# Single edits to a minibinder against a Cellulomonas fimi LuxR-family regulator

The starting design is an 82-residue minibinder with four helices. It lies across several helices and connecting loops of its target, a LuxR-family transcriptional regulator from Cellulomonas fimi, of which the sequence shown may be a single domain.

Target: MSMLETRETAGTVTEALTRRERVVLGELAEDVTLEEIATRLFVTRNTVKSQVRSVYRKIGVSTRAEAVAWAVAHGIR

Starting design: SALEEFARGLTLEEAEQIYDELRETLAAAEADLAEVKNDPEARAEWERRGINTDVEEIEEEIRAQRGDIRLMYRTIQKKRAQ

Predicted complex (target, then binder):
């Protein structure tokens, strides 16, 4: 059992974003407010905040700028 | 409400998909809250990453998600009754 091989399966963690979370991440790359995102996605602003926190945790970032850079690097619009 | 107004414009299929996605996201949020409350090492790791671990704020956000899910469920029921 290789420590490196165990580490390699961690790639599936980045695939753990829900469909909704991928959509939210794509919206963060736009020049829009969380309120505008909420309206577009048919949820409340507090729901968007929760989804954004989940995205940040899953992809390992803590700011919107970092999240946008991650999205661009991974082809999420 | 504005959300109720937008939901009326959805097809049944769209509403059902949003509902399912919200349920999945809620389950993840509830798991995160439990981790923050019950696992000090996980909470500390989140804080090192700069991720908000304020329990009261997370609970408020979960309440909002539950509200959105209830609204979508009611929307689905109305569309199925037409």
């Amino acid at each position: 059992m290789s420590m490196l091989e165990t580490r390699e399966t961690a790639g599936t963690v980045t695939e753990a974003l829900t469909r909704r979370e991928r959509v939210v991440l794509g919206e963060l790359a736009e020049d829009v407010t969380l309120e505008e995102i909420a309206t577009r996605l048919f949820v409340t602003r507090n729901t968007v905040k929760s989804q954004v926190r989940s995205v940040y945790r899953k992809i390992g970032v803590s700011t919107r700028a970092e999240a946008v850079a991650w999205a661009v690097a991974h082809g999420i619009r | 409400s504005a959300l109720e107004e937008f939901a009326r414009g959805l097809t049944l299929e769209e509403a059902e998909q949003i509902y399912d996605e919200l349920r999945e996201t809620l389950a993840a949020a509830e798991a995160d809250l439990a981790e923050v409350k019950n696992d000090p090492e996980a909470r500390a790791e989140w804080e090192r990453r700069g991720i908000n671990t304020d329990v009261e704020e997370i609970e408020e956000e979960i309440r909002a998600q539950r509200g959105d899910i209830r609204l979508m469920y009611r929307t689905i029921q109305k569309k199925r009754a037409q």

At one end of the interface, binder residues L3, F6, L10, I18 and L22 gather around the target's hydrophobic loop residues F42 and V43. Binder helix 4 runs along the neighboring polar surface, from target T44 to R53. On helix 2, binder E21 forms salt bridges with target R19 and R20, while binder D32, W46 and I51 meet target R57.

Every structure and binding effect described here is predicted by computation rather than measured. Each trial makes one edit to the parent, the best design up to that point, and is compared with it.

## Trial 1: L22->D

Binder L22, on helix 2, rests against target V43. With aspartate in its place, the design is predicted to bind far worse. No reliable bound arrangement emerges, so the new contacts are unknown. A likely cause is the cost of stripping water from a charged group beside a nonpolar valine. The starting design remains the parent.

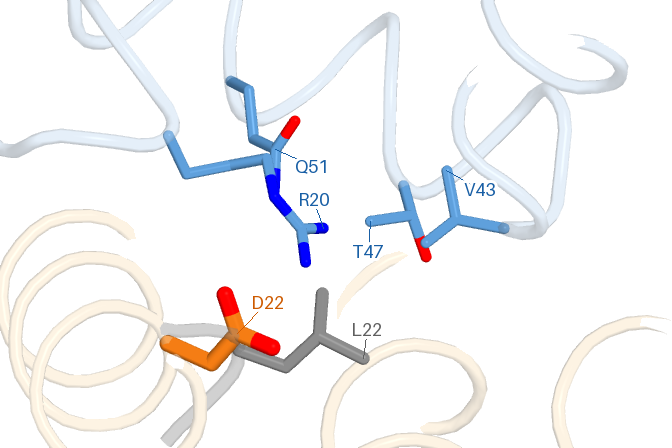
Binder edit L22->D with target R20, V43, T47 and Q51; in the close-ups, the old side chain is gray, the new one orange and the target's residues blue. These views use one predicted model apiece and draw its polar contacts as dashes; the discussion ignores those that don't recur across predictions.

## Trial 2: D68->S

Serine replaces binder D68, a helix 4 residue that lies against target V43 and T44 and hydrogen bonds to the T44 backbone and the T44 and T47 side chains. The edit is predicted to weaken binding and is dropped. The binder's placement becomes uncertain. Serine is shorter and uncharged, and its hydroxyl probably cannot reproduce the network that a carboxylate accepts.

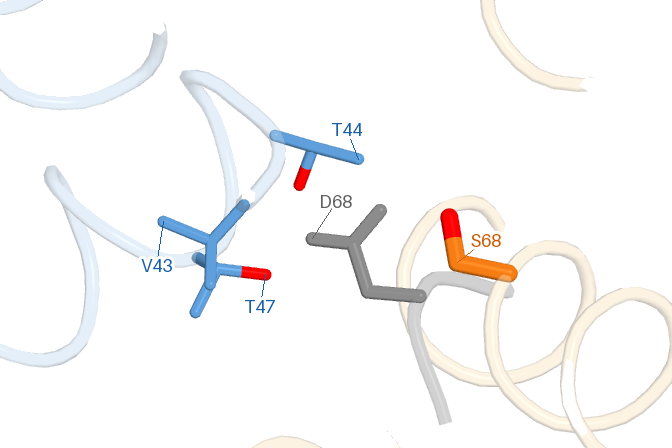
Binder edit D68->S with target V43, T44 and T47.

## Trial 3: L22->Y

This edit exchanges binder L22, the neighbor of target V43, for an aromatic tyrosine. The modelled interaction gets much weaker, and leucine stays. The complex cannot be placed with confidence, but a reasonable inference is that the ring and its hydroxyl are too bulky or too polar for the space leucine fills.

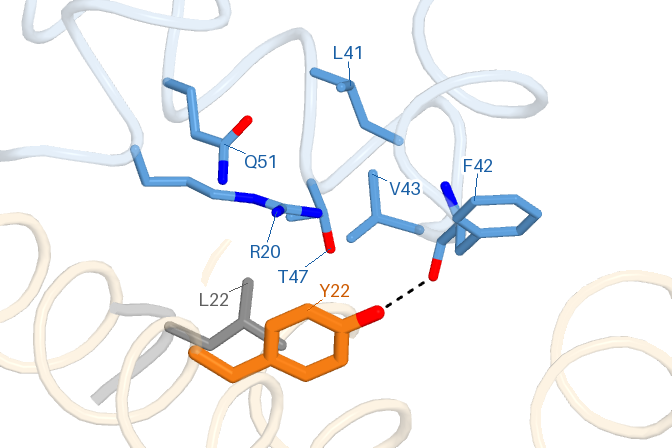
Binder edit L22->Y among target R20, L41, F42, V43, T47 and Q51.

## Trial 4: D68->Q

Binder D68, hydrogen bonded to target T44 and T47, becomes glutamine. This is computed to be strongly unfavorable, so the parent keeps aspartate. There is no dependable bound structure to inspect. Glutamine can form hydrogen bonds, but it is longer and neutral. Together with the serine result, this suggests that the site needs aspartate's reach, its charge or both.

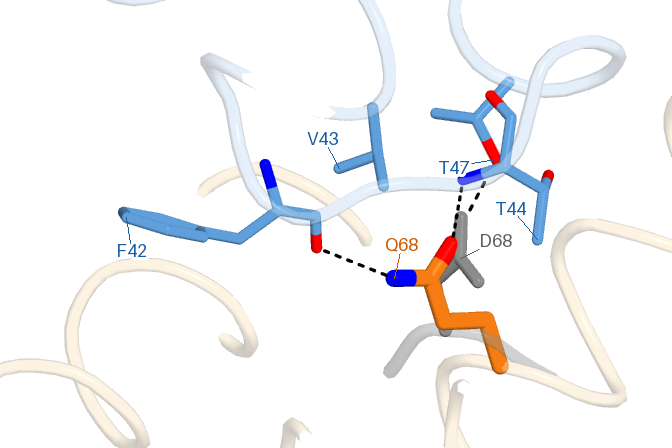
Binder edit D68->Q beside target F42, V43, T44 and T47.

## Trial 5: F6->R

On helix 1, binder F6 contacts target T39 and F42. The arginine variant is predicted to bind far better and becomes the parent.

R6 keeps both contacts and adds a hydrogen bond to the target's T39 backbone. Elsewhere, binder T25 gains a hydrogen bond to target Q51, and binder E21 loses its packing against target R19. The position may suit a side chain that combines a packing surface with a polar end, which phenylalanine lacks. The contacts do not establish how much the new backbone bond itself contributes.

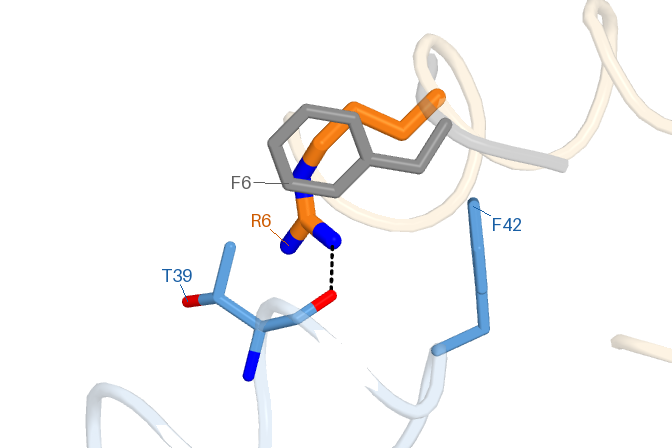
Binder edit F6->R with target T39 and F42.

## Trial 6: L3->R

Binder L3, also on helix 1, leans on target F42 and V43. Arginine here is computed to be unfavorable and is not kept. R3 contacts target T44 instead of the hydrophobic pair. Binder I51 also loses contact with target Y56, while binder E21 regains its packing against target R19. A long, charged side chain may be awkward to accommodate beside this nonpolar patch.

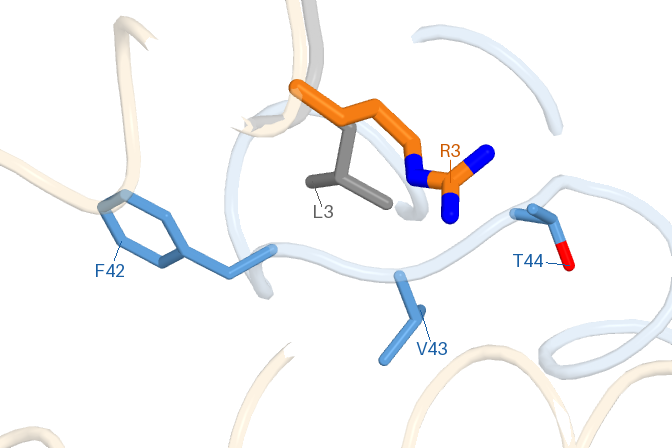
Binder edit L3->R near target F42, V43 and T44.

## Trial 7: D32->F

Binder D32, on helix 2, lies against target R57 and forms a salt bridge with it. Substituting phenylalanine is predicted to strengthen binding, and F32 joins R6 in the parent.

The ring contacts both R53 and R57 of the target. Binder E21 regains packing with target R19, while binder I58 and Q65 lose theirs with target R53 and S50, respectively. Arginine offers a hydrocarbon stem and a flat guanidinium group, and covering these with a ring plausibly returns more than a salt bridge that competes with water.

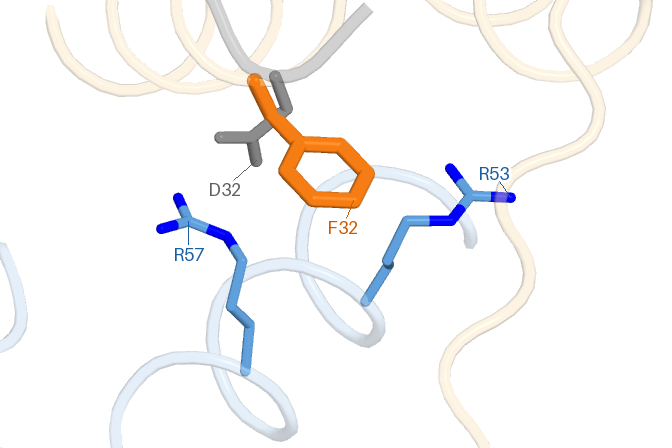
Binder edit D32->F with target R53 and R57.

## Trial 8: I18->Y

Tyrosine takes the place of binder I18, which sits against target F42 from helix 2. The modelled interaction gets weaker, so isoleucine is retained. Y18 still touches F42, and the contacts do not explain the loss. The larger ring may simply fit this cluster less well.

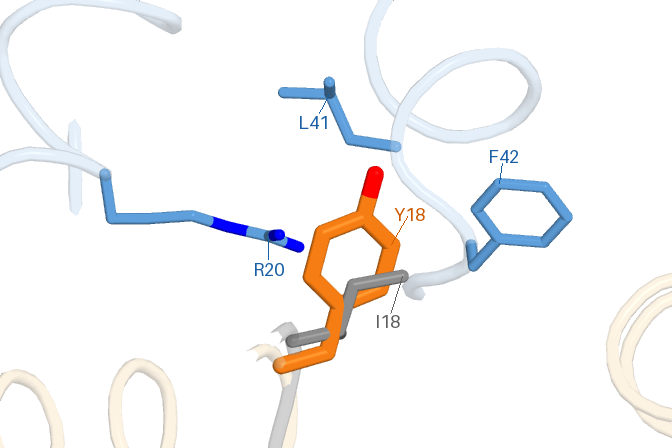
Binder edit I18->Y beside target R20, L41 and F42.

## Trial 9: Q65->I

Binder Q65, on helix 4, contacts target T47, makes a backbone hydrogen bond with it and also hydrogen bonds to target S50. The change to isoleucine is computed to be favorable. It is carried forward with R6 and F32.

I65 still lies against T47, but the hydrogen bonds are gone. Packing is also lost between binder E21 and target R19, and between binder T25 and target R20. A nonpolar side chain may match threonine's methyl group well, whereas glutamine's hydrogen bonding may barely repay the cost of leaving water.

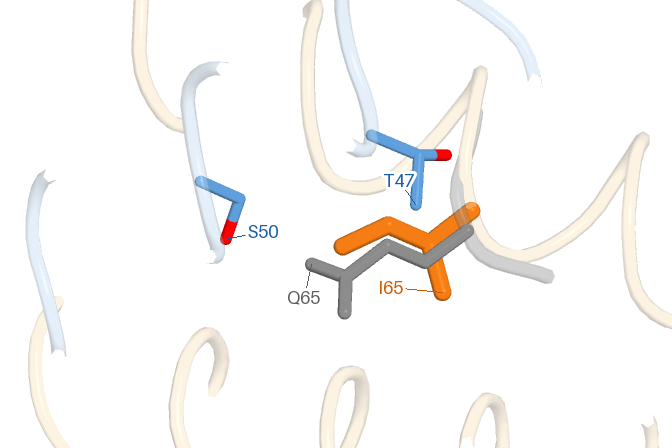
Binder edit Q65->I with target T47 and S50.

## Trial 10: E60->H

In the parent, binder E60 on helix 4 only grazes target N46. With histidine, the design is predicted to bind about as well, and the parent stands. H60 is just as loosely associated with N46, which suggests that neither side chain contributes much.

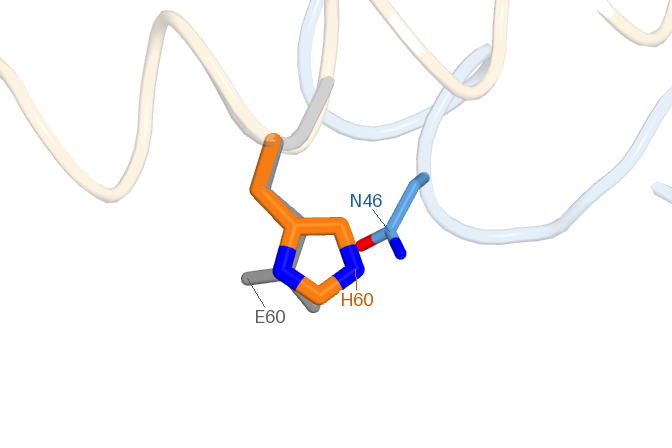
Binder edit E60->H near target N46.

## Trial 11: E57->Q

Binder E57, on helix 4, makes marginal contact with target K49 and R53. Glutamine removes its charge while preserving its size. The modelled interaction is essentially unchanged, and the edit is not adopted. Q57 remains at the fringe of both residues, probably too loosely engaged for the charge to matter.

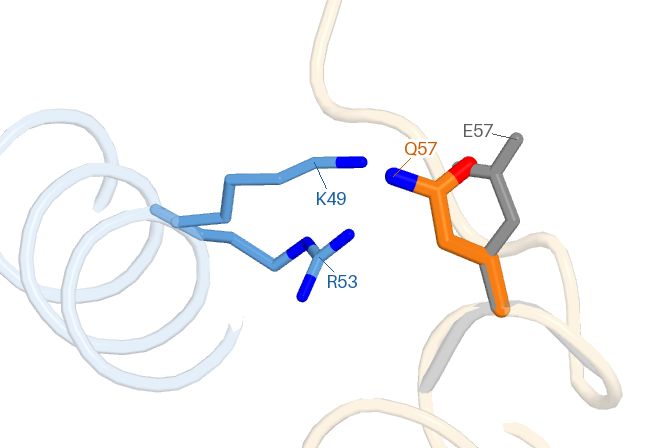
Binder edit E57->Q with target K49 and R53.

## Trial 12: L3->A

Alanine shortens binder L3, which touches target F42 and V43. The edit is computed to be neutral, and the parent keeps leucine. A3 has no persistent target contact, and binder R6 loses its hydrogen bond to the target's T39 backbone. Both interactions therefore appear dispensable in this parent. The earlier penalty for R3 more likely comes from adding arginine than from removing leucine.

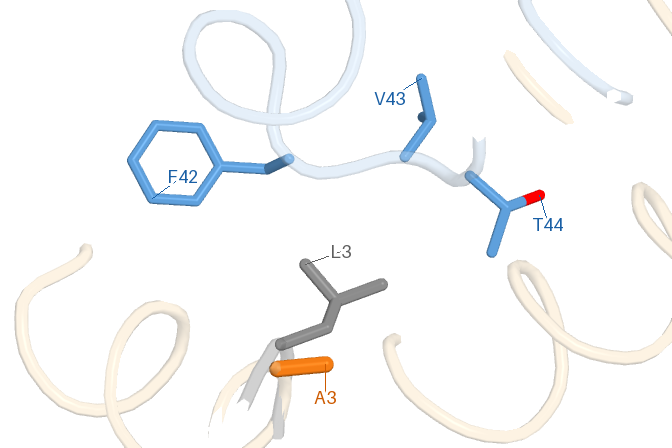
Binder edit L3->A beside target F42, V43 and T44.

## Trial 13: R6->Y

Binder R6 lies against target T39 and F42 and hydrogen bonds to the T39 backbone. Changing it to tyrosine leaves predicted binding about the same, so R6 stays. Y6 preserves the packing without the hydrogen bond. Neither that bond nor a positive charge seems essential. Arginine and tyrosine both have a polar end that phenylalanine lacks, which may matter here, although the contacts do not show why.

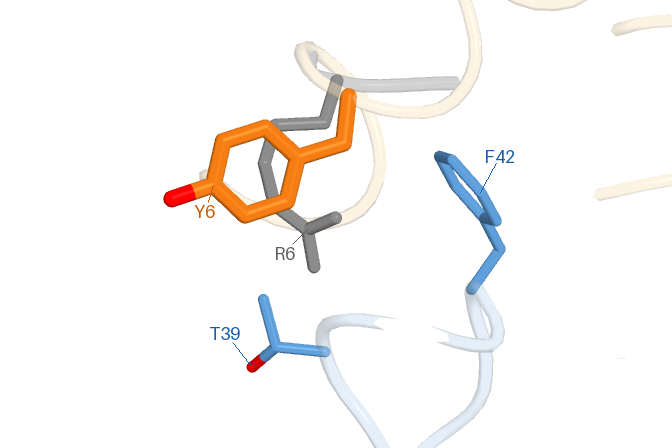
Binder edit R6->Y with target T39 and F42.

## Trial 14: E61->D

From helix 4, binder E61 contacts target N46, K49 and S50 and forms salt bridges with K49 and R53. The shorter aspartate is predicted neither to strengthen nor to weaken binding, and it is not carried forward.

D61 keeps the salt bridges and trades the packing for a hydrogen bond to target N46. Binder N52 loses its backbone hydrogen bond with target R53. The preserved charge pairing probably accounts for the tolerance, though no uncharged residue is tested here.

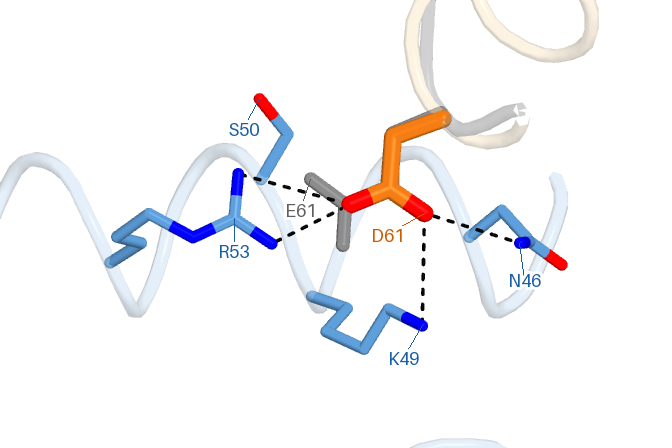
Binder edit E61->D among target N46, K49, S50 and R53.

## Trial 15: N52->Y

Binder N52, in the loop before helix 4, makes a backbone hydrogen bond with target R53. With tyrosine, the modelled interaction holds steady, and the parent is unchanged. Y52 only brushes R53, but that arginine gains a backbone hydrogen bond with binder I51, a salt bridge with binder E57 and packing with binder I58. These may offset the lost bond.

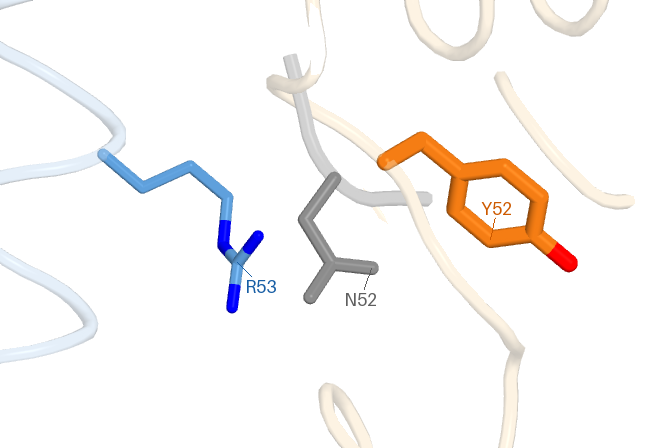
Binder edit N52->Y near target R53.

## Trial 16: L22->V

Binder L22, in contact with target V43, becomes the smaller valine. The variant is predicted to bind much like the parent, which retains leucine. V22 makes only glancing contact with target R20, V43 and T47. Set beside the aspartate and tyrosine results, this suggests that staying compact and nonpolar matters more than close packing against V43.

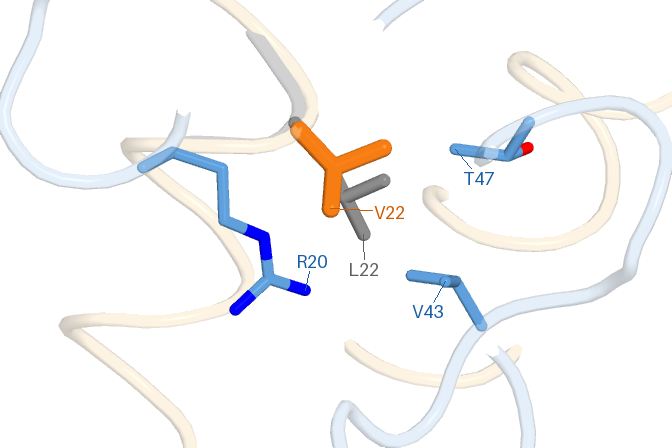
Binder edit L22->V with target R20, V43 and T47.

## Trial 17: R49->H

On helix 3, binder R49 makes a backbone hydrogen bond with target S62. Histidine is computed to make little difference and is not kept. H49 scarcely reaches S62, so that bond probably adds little.

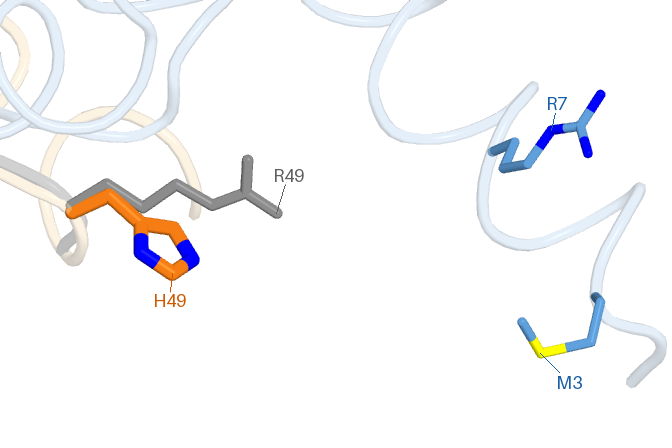
Binder edit R49->H with target M3 and R7.

## The final design: F6->R, D32->F and Q65->I

The best design overall carries these three edits. It is predicted to bind far better than the starting design, and its interface is modelled with confidence.

Final design: SALEERARGLTLEEAEQIYDELRETLAAAEAFLAEVKNDPEARAEWERRGINTDVEEIEEEIRAIRGDIRLMYRTIQKKRAQ

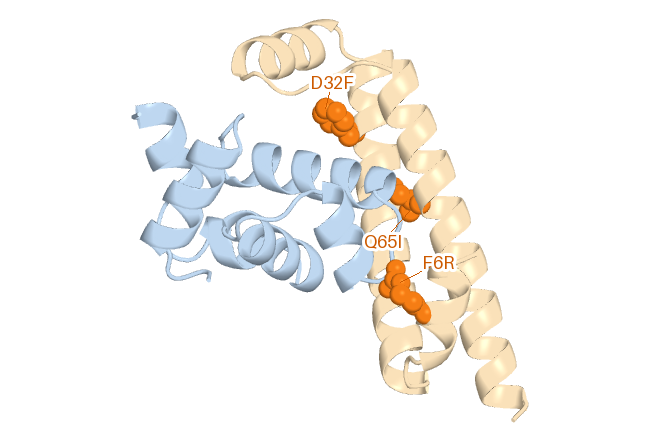
The whole final complex, with the target pale blue, the binder pale orange and the side chains changed by F6->R, D32->F and Q65->I as orange spheres.

## What this target wants from a binder

The predictions favor aspartate at binder position 68, where it hydrogen bonds to target T44 and T47, and a compact nonpolar residue, leucine or valine, at position 22 near target V43. Around target F42, they prefer isoleucine to tyrosine at binder position 18. At position 6 they favor a side chain that packs and has a polar end: arginine, with tyrosine comparable.

They also favor nonpolar packing on some polar target residues, with binder F32 against target R53 and R57 and binder I65 against target T47. Either acidic residue serves at binder position 61, opposite target K49 and R53. Binder E21 pairs with target R19 and R20 in the final model, but its importance is untested. Binder positions 49, 52, 57 and 60 tolerate the edits tried, as position 3 tolerates alanine.

The changes to avoid, according to the predictions, are above all aspartate or tyrosine at binder position 22 and glutamine at 68, followed by serine at 68, tyrosine at 18 and arginine at 3.